The target is a bacterial protein containing a CHCC-type zinc finger domain, and the sequence used here may be just one domain of it.

Target sequence: MNNIPYVTVKNIASPITGSPSKPQIKSYESGGKIYEEAYWYCPDSGKFITKGIVSVKDKPARSAHRRPEENT

Its binding site spans strand residues Q24, K26, Y28, Y39, Y41 and K51, plus a loop running from C42 to F48. The binder is an antibody Fv, with VH and VL each numbered sequentially. None of these designs was made or tested in the lab, so every structure and binding effect is a prediction.

Starting design: VH: EVQLVESGGGLIQPGGSLRLSCAASGLTVSSYDMSWVRQAPGKGLEWVSVIKKTGSTYYADSVKGRFTISRDNSKNTLYLQMNSLRAEDTAVYYCARDNKRFDSWGQGTLVTVSS VL: DIQMTQSPSSLSASVGDRVTITCQASQDVYIKLNWYQQKPGKAPKLLIYDISDLHTGVPSRFSGSGSGTDFTFTISSLQPEDIATYYCQQGNDYPYTFGQGTRLEIK

Folding the sequences together gives this model.
């Protein structure tokens, strides 16, 4: 199983140069859920280091489909 | 305001040589990776070459050994020396700033390689 | 080399329609997926970089999403000035590669 691990949003040292990498946060939808993922790139070489899941939330069901008891 | 202006395109026979220039203003070419991207008539975009701010260069396989990317920092100008030109090199050639994406483009210069 | 495959190759839509274009990479490009607009006779113009970030001055009707190898470009409400060819491009590995393009026309 190739599951992406949960991670903390914090800088990590590049394994290539030792320089601190600040993560980039990206969101995407899958299976009715919204994923936030963190991506780390080496600031010196631009190469990918690692990624992980920051959060997973259910997609809001606010628009056309009904939640009849919801009035906000 | 970033401007990139290509020049040096024209009609050339197969086997010939051309040098393209890209004059930059509003950016310092040595401070960024700079790329050439080409587009054959009616076709899609093809990356050709980059010179990185470090001076390292990379080429698409289709042009490797025939094309040379360079820059003259005193003129703030990027170059593409094209040797042993082939019909399949016919394209509009763009220079572009590579800031991890191509965020500035010149207007392009047409190179036609035809007998 | 990483191959980039766009779908569809062309489409027609009416003003106000939602338009969706997809791009598939032959291997993981992580977040290094960009979208360009090119109008006839003009240079390409960056719209979206790093999957979903709007380039400066790009209208908010344009958006991008996806992850890994599967990416989507969306125009929420098509405008007449959106007639163009659209390209995805991976910036993860050299050689940088583009999709074959999607020509968008107004009905």
């Amino acid at each position: 199983m190739n599951n992406i691990p949960y991670v903390t949003v914090k800088n990590i040292a590049s394994p290539i140069t030792g320089s601190p990498s600040k993560p980039q946060i990206k969101s995407y939808e899958s299976g009715g859920k919204i994923y936030e993922e963190a991506y780390w790139y080496c600031p010196d070489s631009g190469k990918f280091i690692t990624k992980g899941i920051v959060s997973v939330k259910d997609k809001p069901a606010r628009s056309a489909h009904r939640r009849p008891e919801e009035n906000t | 305001e970033v401007q990139l202006v290509e020049s040096g395109g024209g009609l050339i026979q197969p086997g010939g040589s051309l040098r393209l220039s890209c004059a930059a203003s509003g950016l310092t070419v040595s401070s960024y990776d700079m790329s050439w991207v080409r587009q054959a008539p009616g076709k899609g975009l093809e990356w050709v070459s980059v010179i990185k701010k470090t001076g390292s260069t990379y080429y698409a396989d289709s042009v490797k050994g025939r094309f040379t990317i360079s820059r003259d920092n005193s003129k703030n100008t990027l170059y593409l020396q094209m040797n042993s030109l082939r019909a399949e090199d016919t394209a509009v050639y763009y220079c572009a700033r590579d800031n991890k994406r191509f965020d500035s483009w010149g207007q392009g210069t047409l190179v036609t390689v035809s007998s | 080399d990483i191959q980039m495959t766009q779908s569809p190759s062309s489409l027609s839509a009416s003003v106000g329609d939602r338009v969706t274009i997809t791009c598939q990479a032959s291997q993981d490009v992580y977040i290094k997926l960009n979208w360009y607009q090119q109008k006839p006779g003009k240079a390409p113009k960056l719209l979206i970089y790093d999957i979903s970030d709007l380039h400066t001055g790009v209208p908010s009707r344009f958006s991008g999403s996806g992850s890994g190898t599967d990416f989507t470009f969306t125009i929420s409400s098509l405008q007449p000035e959106d007639i163009a060819t659209y390209y995805c491009q991976q910036g993860n590995d050299y050689p940088y590669t583009f999709g074959q393009g999607t020509r968008l026309e107004i009905k």

At the outset, VL makes the main contacts. VL Y30, I31 and K32 rest on the target's strands and aromatic rings, and framework residue VL S67 meets target Y28. VL D28 and D53 form salt bridges with target K51 and K26, respectively. Each variant is built on the parent, the best design so far, and compared with it.

VL I31->L/D53->Q is predicted to bind far worse. In the parent, VL I31 nestles among target Q24, K26, Y39 and Y41. Leucine branches farther from the backbone and may fit differently, while glutamine lacks the charge to pair with target K26. The model finds no reliable pose, and either mutation could be responsible.

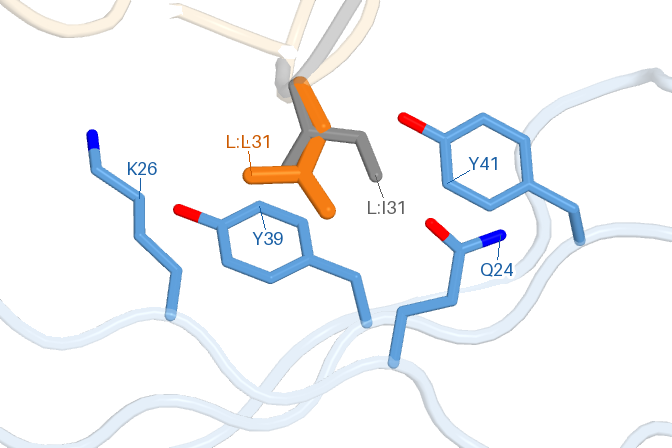
VL I31->L beside target Q24, K26, Y39 and Y41, with the old side chain gray, the new one orange and target residues blue, as in all close-ups. The close-ups each come from a single predicted structure, whose polar contacts are dashed; some don't hold up in repeat predictions, and the text doesn't count them.

With VL K32->W/D50->W, predicted binding is much weaker. VL K32 lies against target Y41, and VL D50 has a backbone hydrogen bond with target K26. Two bulky rings may crowd this area, though the binder's placement is too uncertain to tell.

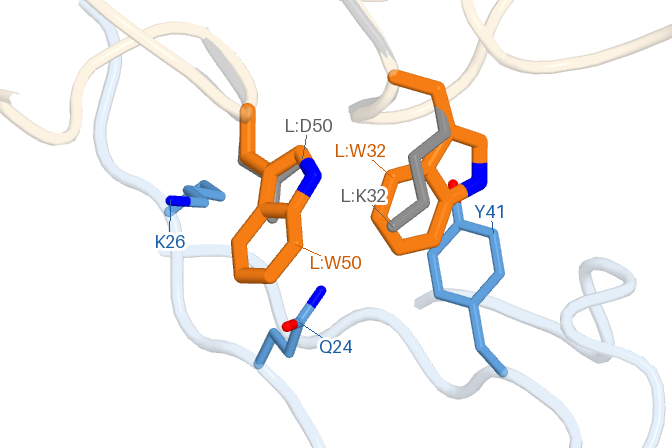
VL K32->W/D50->W, overlaid on the parent's pose, near target Q24, K26 and Y41.

VL I31->V/D50->A ranks far lower, with no dependable pose. Both side chains shrink: valine offers the target's tyrosines less surface, and alanine removes a negative charge near target K26.

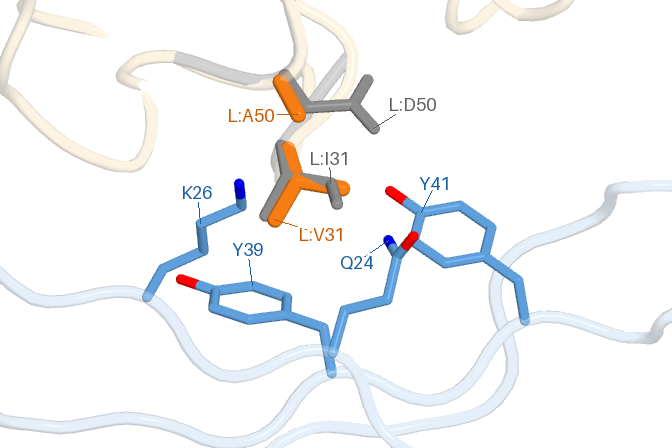
VL I31->V/D50->A on the parent's pose, with target Q24, K26, Y39 and Y41.

VH T54->S/K100->R with VL I31->T is predicted to bind better. Threonine keeps the branched shape and much of the packing of VL I31, and adds hydrogen bonds to target Q24 and Y41. A hydroxyl plausibly suits these polar neighbors, which may be why it fares differently from the similarly sized valine. VL D50 now also rests against target Q24.

In CDR-H3, VH K100 only grazed target G46, whereas arginine lies against it and hydrogen-bonds to the backbone of target S45. VH position 54 has no lasting contact either way. The credit can't be divided, and all three mutations pass into the new parent.

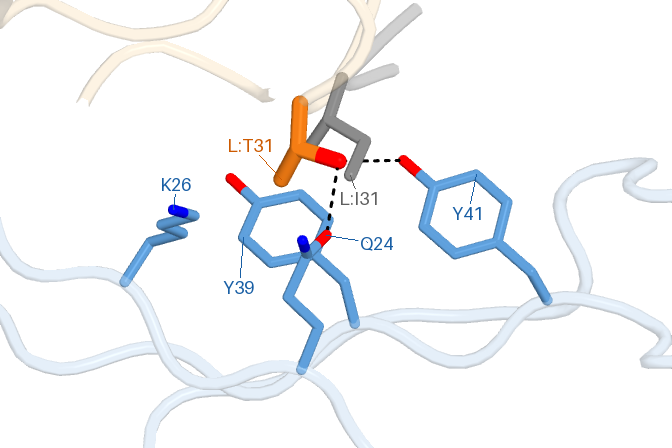
VL I31->T among target Q24, K26, Y39 and Y41.

VL Y30->G/K32->Q/D53->E is predicted to diminish binding sharply. Glycine removes the ring that lies against target Y39 and F48, glutamine replaces the lysine on target Y41, and glutamate lengthens the partner of target K26. No convincing pose remains to separate these effects.

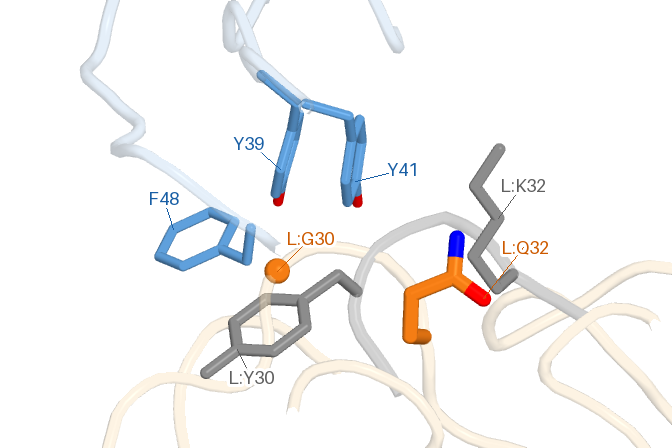
VL Y30->G/K32->Q near target Y39, Y41 and F48.

VL Y30->N/S52->W/N92->F is much less likely to bind, by the model. Asparagine is a small, polar stand-in for the tyrosine, and tryptophan removes the hydroxyl of VL S52, a residue that hydrogen-bonds to target K26 in the parent. VL N92 only brushes target F48, and without a settled pose there is no evidence that phenylalanine does more.

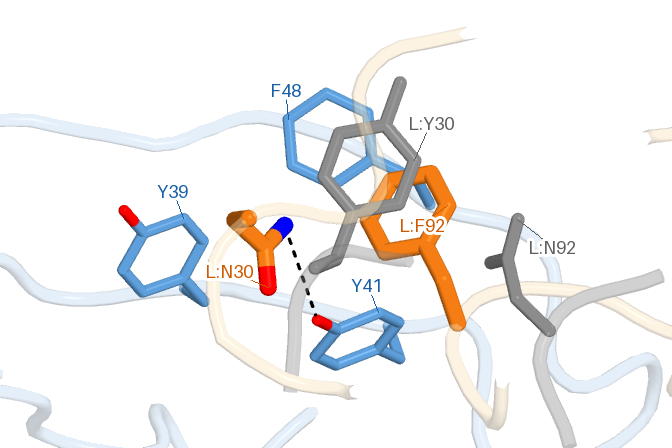
VL Y30->N/N92->F beside target Y39, Y41 and F48.

Predicted binding is far weaker for VL Y30->Q/D50->Q. The parent's VL D50 hydrogen-bonds to target Q24 and sits near K26. Glutamine can still form hydrogen bonds, but it is longer and neutral at position 50 and offers no ring at 30. The model cannot place this binder reliably.

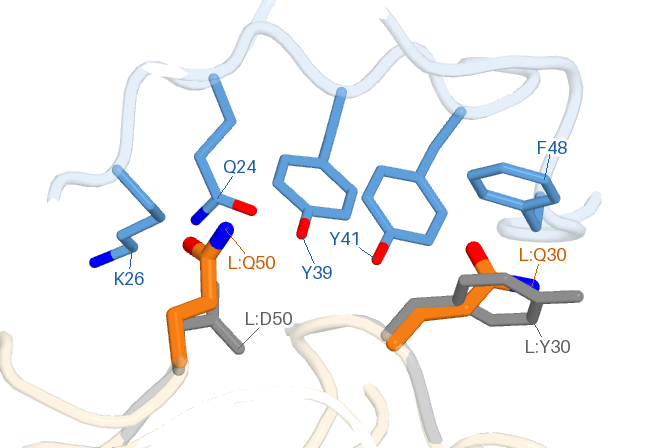
VL Y30->Q/D50->Q overlaid on the parent's pose, near target Q24, K26, Y39, Y41 and F48.

VL Y30->F/D50->Y/S52->D ranks much lower and has no clear pose. Phenylalanine preserves the ring against target Y39 and F48, so suspicion falls more on CDR-L2, where a large tyrosine replaces the partner of target Q24. Aspartate at VL 52 could in principle pair with target K26, but it does not rescue the combination.

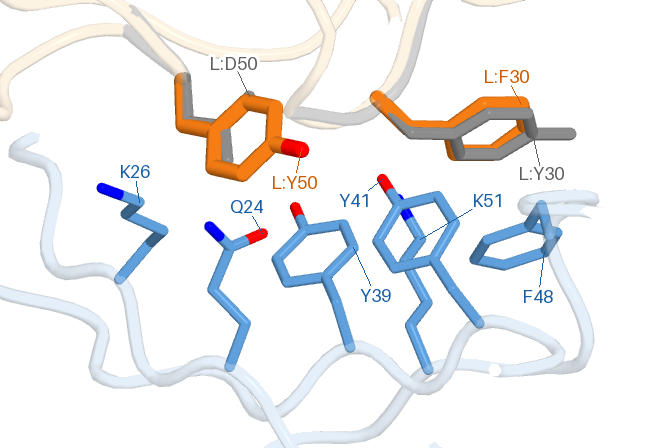
VL Y30->F/D50->Y on the parent's pose, with target Q24, K26, Y39, Y41, F48 and K51.

VL T31->L/K32->N is predicted to bind much worse. Leucine cannot make the threonine's side-chain hydrogen bonds to target Q24 and Y41, and asparagine has less chain to lay against Y41. Those losses may explain why no stable pose emerges.

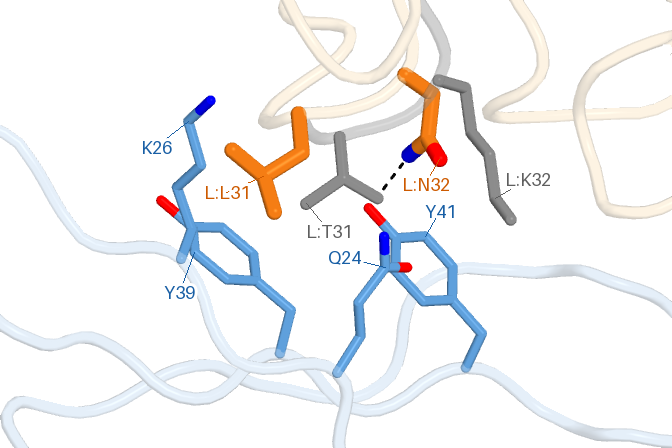
VL T31->L/K32->N near target Q24, K26, Y39 and Y41.

For VL Y30->W/D50->Y/S52->I, predicted binding is again far weaker. All three side chains grow, and those at VL 50 and 52 give up small polar groups facing target Q24 and K26. Crowding is plausible, but the pose is too doubtful to confirm it.

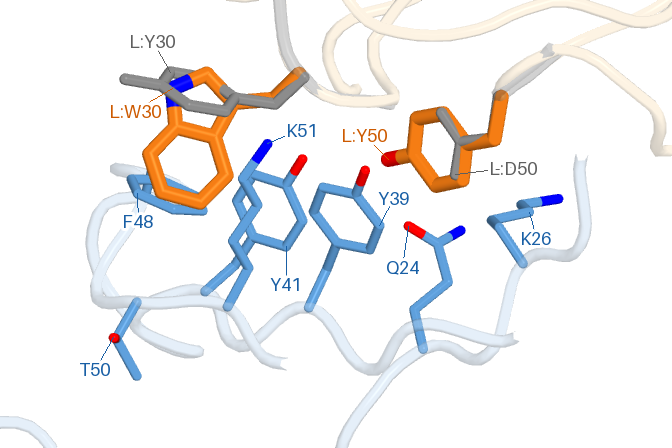
VL Y30->W/D50->Y on the parent's pose, with target Q24, K26, Y39, Y41, F48, T50 and K51.

VH D33->F/N99->W is predicted to boost binding greatly. Neither original residue holds a steady contact with the target. Now VH W99 spreads across target P43, D44, S45 and G46, while VH F33 rests on S45. VL Y30 also gains contact with target K51.

Proline, serine and glycine leave a compact loop surface that broad, flat rings can cover, which probably gives VH a foothold next to that of VL. Removing VH D33 may also ease repulsion from target D44. Both mutations are carried forward in the new parent.

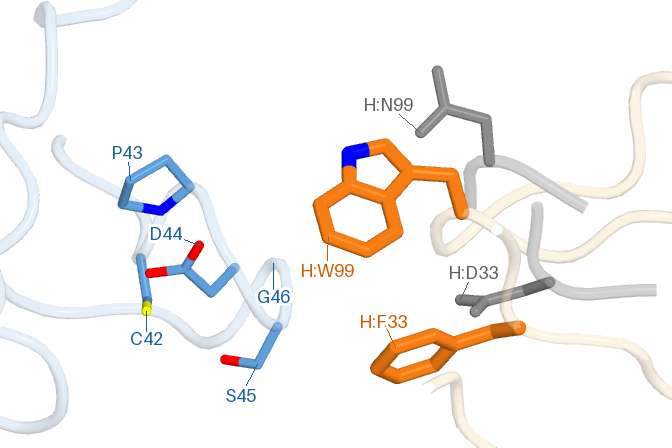
VH D33->F/N99->W beside target C42, P43, D44, S45 and G46.

VH F33->I with VL Y30->L ranks far lower. Both positions stay hydrophobic but lose their rings, one from target S45 and the other from target Y39, F48 and K51. The pose becomes unreliable, suggesting that shape matters at one or both.

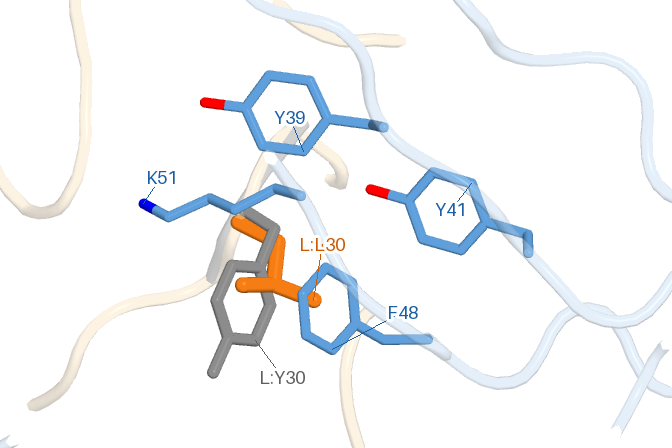
VL Y30->L overlaid on the parent's pose, near target Y39, Y41, F48 and K51.

VH W99->Q with VL N92->Y is predicted to bind far worse. Glutamine keeps none of the tryptophan's hold on the target loop, and the binder shifts. In the new pose, VL Y92 lies against target Y41, K47 and F48 and hydrogen-bonds to the F48 backbone, while VL D93 forms a salt bridge with target K47.

However, VH F33 leaves target S45, VH R100 no longer rests on target G46, and VL D28 loses its salt bridge to target K51. The new contacts apparently fail to make up for the old ones.

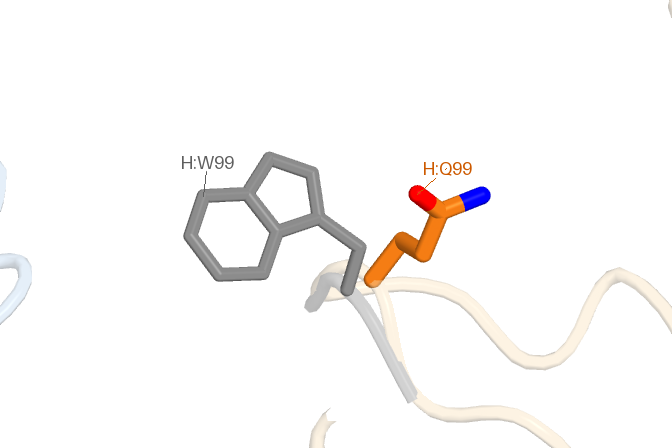
VH W99->Q, with the parent laid onto the new pose and no target residue close enough to draw.

By the model, VL Y30->G/K32->R is much less likely to bind, and no firm pose is found. Arginine keeps a long, positive side chain for target Y41, so the ring removed from target Y39, F48 and K51 is the likelier cause.

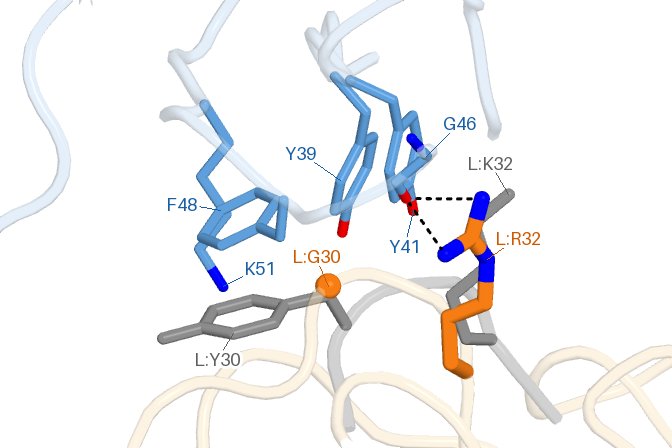
VL Y30->G/K32->R near target Y39, Y41, G46, F48 and K51.

VH K53->R with VL N92->R is predicted to diminish binding greatly. The original residues only skim target D44 and F48, respectively, so their contacts don't explain why the pose is lost.

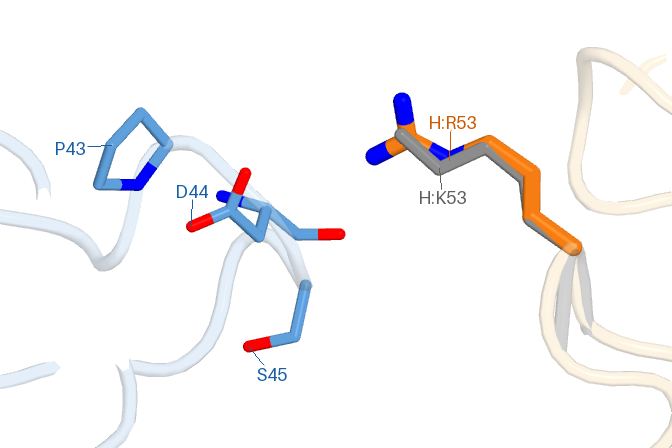
VH K53->R on the parent's pose, beside target P43, D44 and S45.

VH W99->N with VL K32->L gives much weaker predicted binding and no trustworthy pose. Restoring asparagine removes the ring covering target P43 through G46. Earlier parents held a pose with VH N99, so putting leucine in place of the lysine on target Y41 may contribute too.

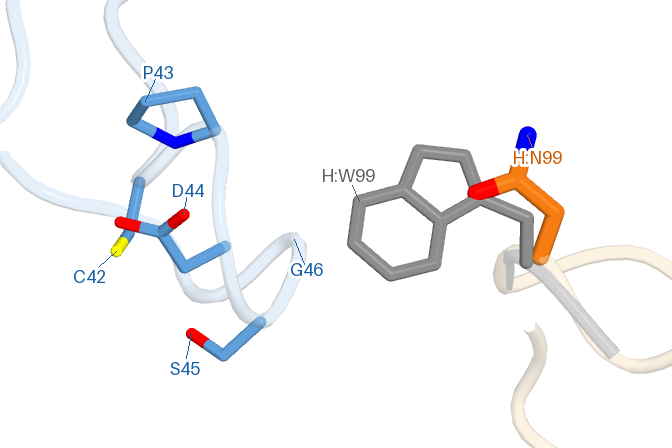
VH W99->N on the parent's pose, with target C42, P43, D44, S45 and G46.

VL Y30->L/T31->D/D50->N ranks far lower. It removes the ring on target Y39 and F48, puts a charge in the snug spot between target Q24, Y39 and Y41, and takes one away near target K26. The model cannot settle on a pose, leaving the cause open.

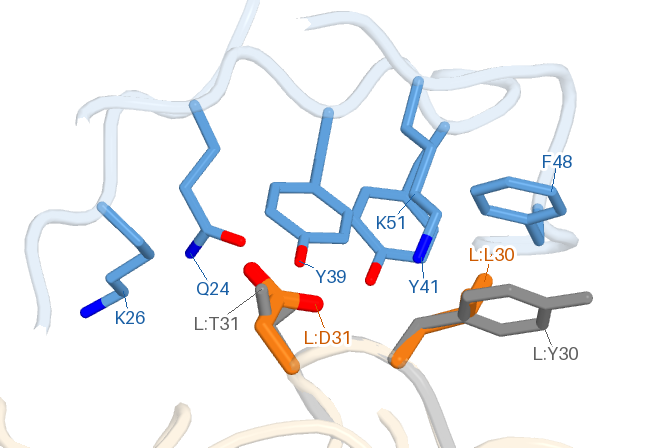
VL Y30->L/T31->D on the parent's pose, near target Q24, K26, Y39, Y41, F48 and K51.

The best design overall carries VH D33->F/T54->S/N99->W/K100->R and VL I31->T. It is predicted to bind far better than the starting design, with moderate confidence in the modelled interface.

Final design: VH: EVQLVESGGGLIQPGGSLRLSCAASGLTVSSYFMSWVRQAPGKGLEWVSVIKKSGSTYYADSVKGRFTISRDNSKNTLYLQMNSLRAEDTAVYYCARDWRRFDSWGQGTLVTVSS VL: DIQMTQSPSSLSASVGDRVTITCQASQDVYTKLNWYQQKPGKAPKLLIYDISDLHTGVPSRFSGSGSGTDFTFTISSLQPEDIATYYCQQGNDYPYTFGQGTRLEIK

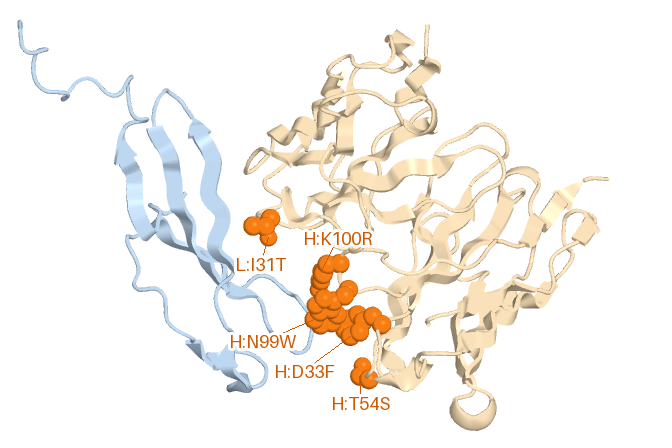
The final complex, with the target pale blue, the binder pale orange and side chains that differ from the start shown as orange spheres.

The predictions favor a binder that covers both the target's loop and its strands. On the loop, they favor aromatic rings at VH 33 and 99, with VH R100 hydrogen-bonding to the backbone of target S45 and G46.

On the strands, they favor tyrosine at VL 30 against target Y39 and F48, a small, branched hydroxyl side chain at VL 31 for target Q24 and Y41, and lysine at VL 32 along Y41. Short polar or acidic side chains complete the interface: VL D50, S52 and D53 around target Q24 and K26, and VL D28 opposite target K51.

The predictions argue against removing those rings, adding bulk or losing the charge at VL 50, and replacing VL T31 with leucine or aspartate. Because every variant combines mutations, these preferences are firmer for each patch than for any single residue.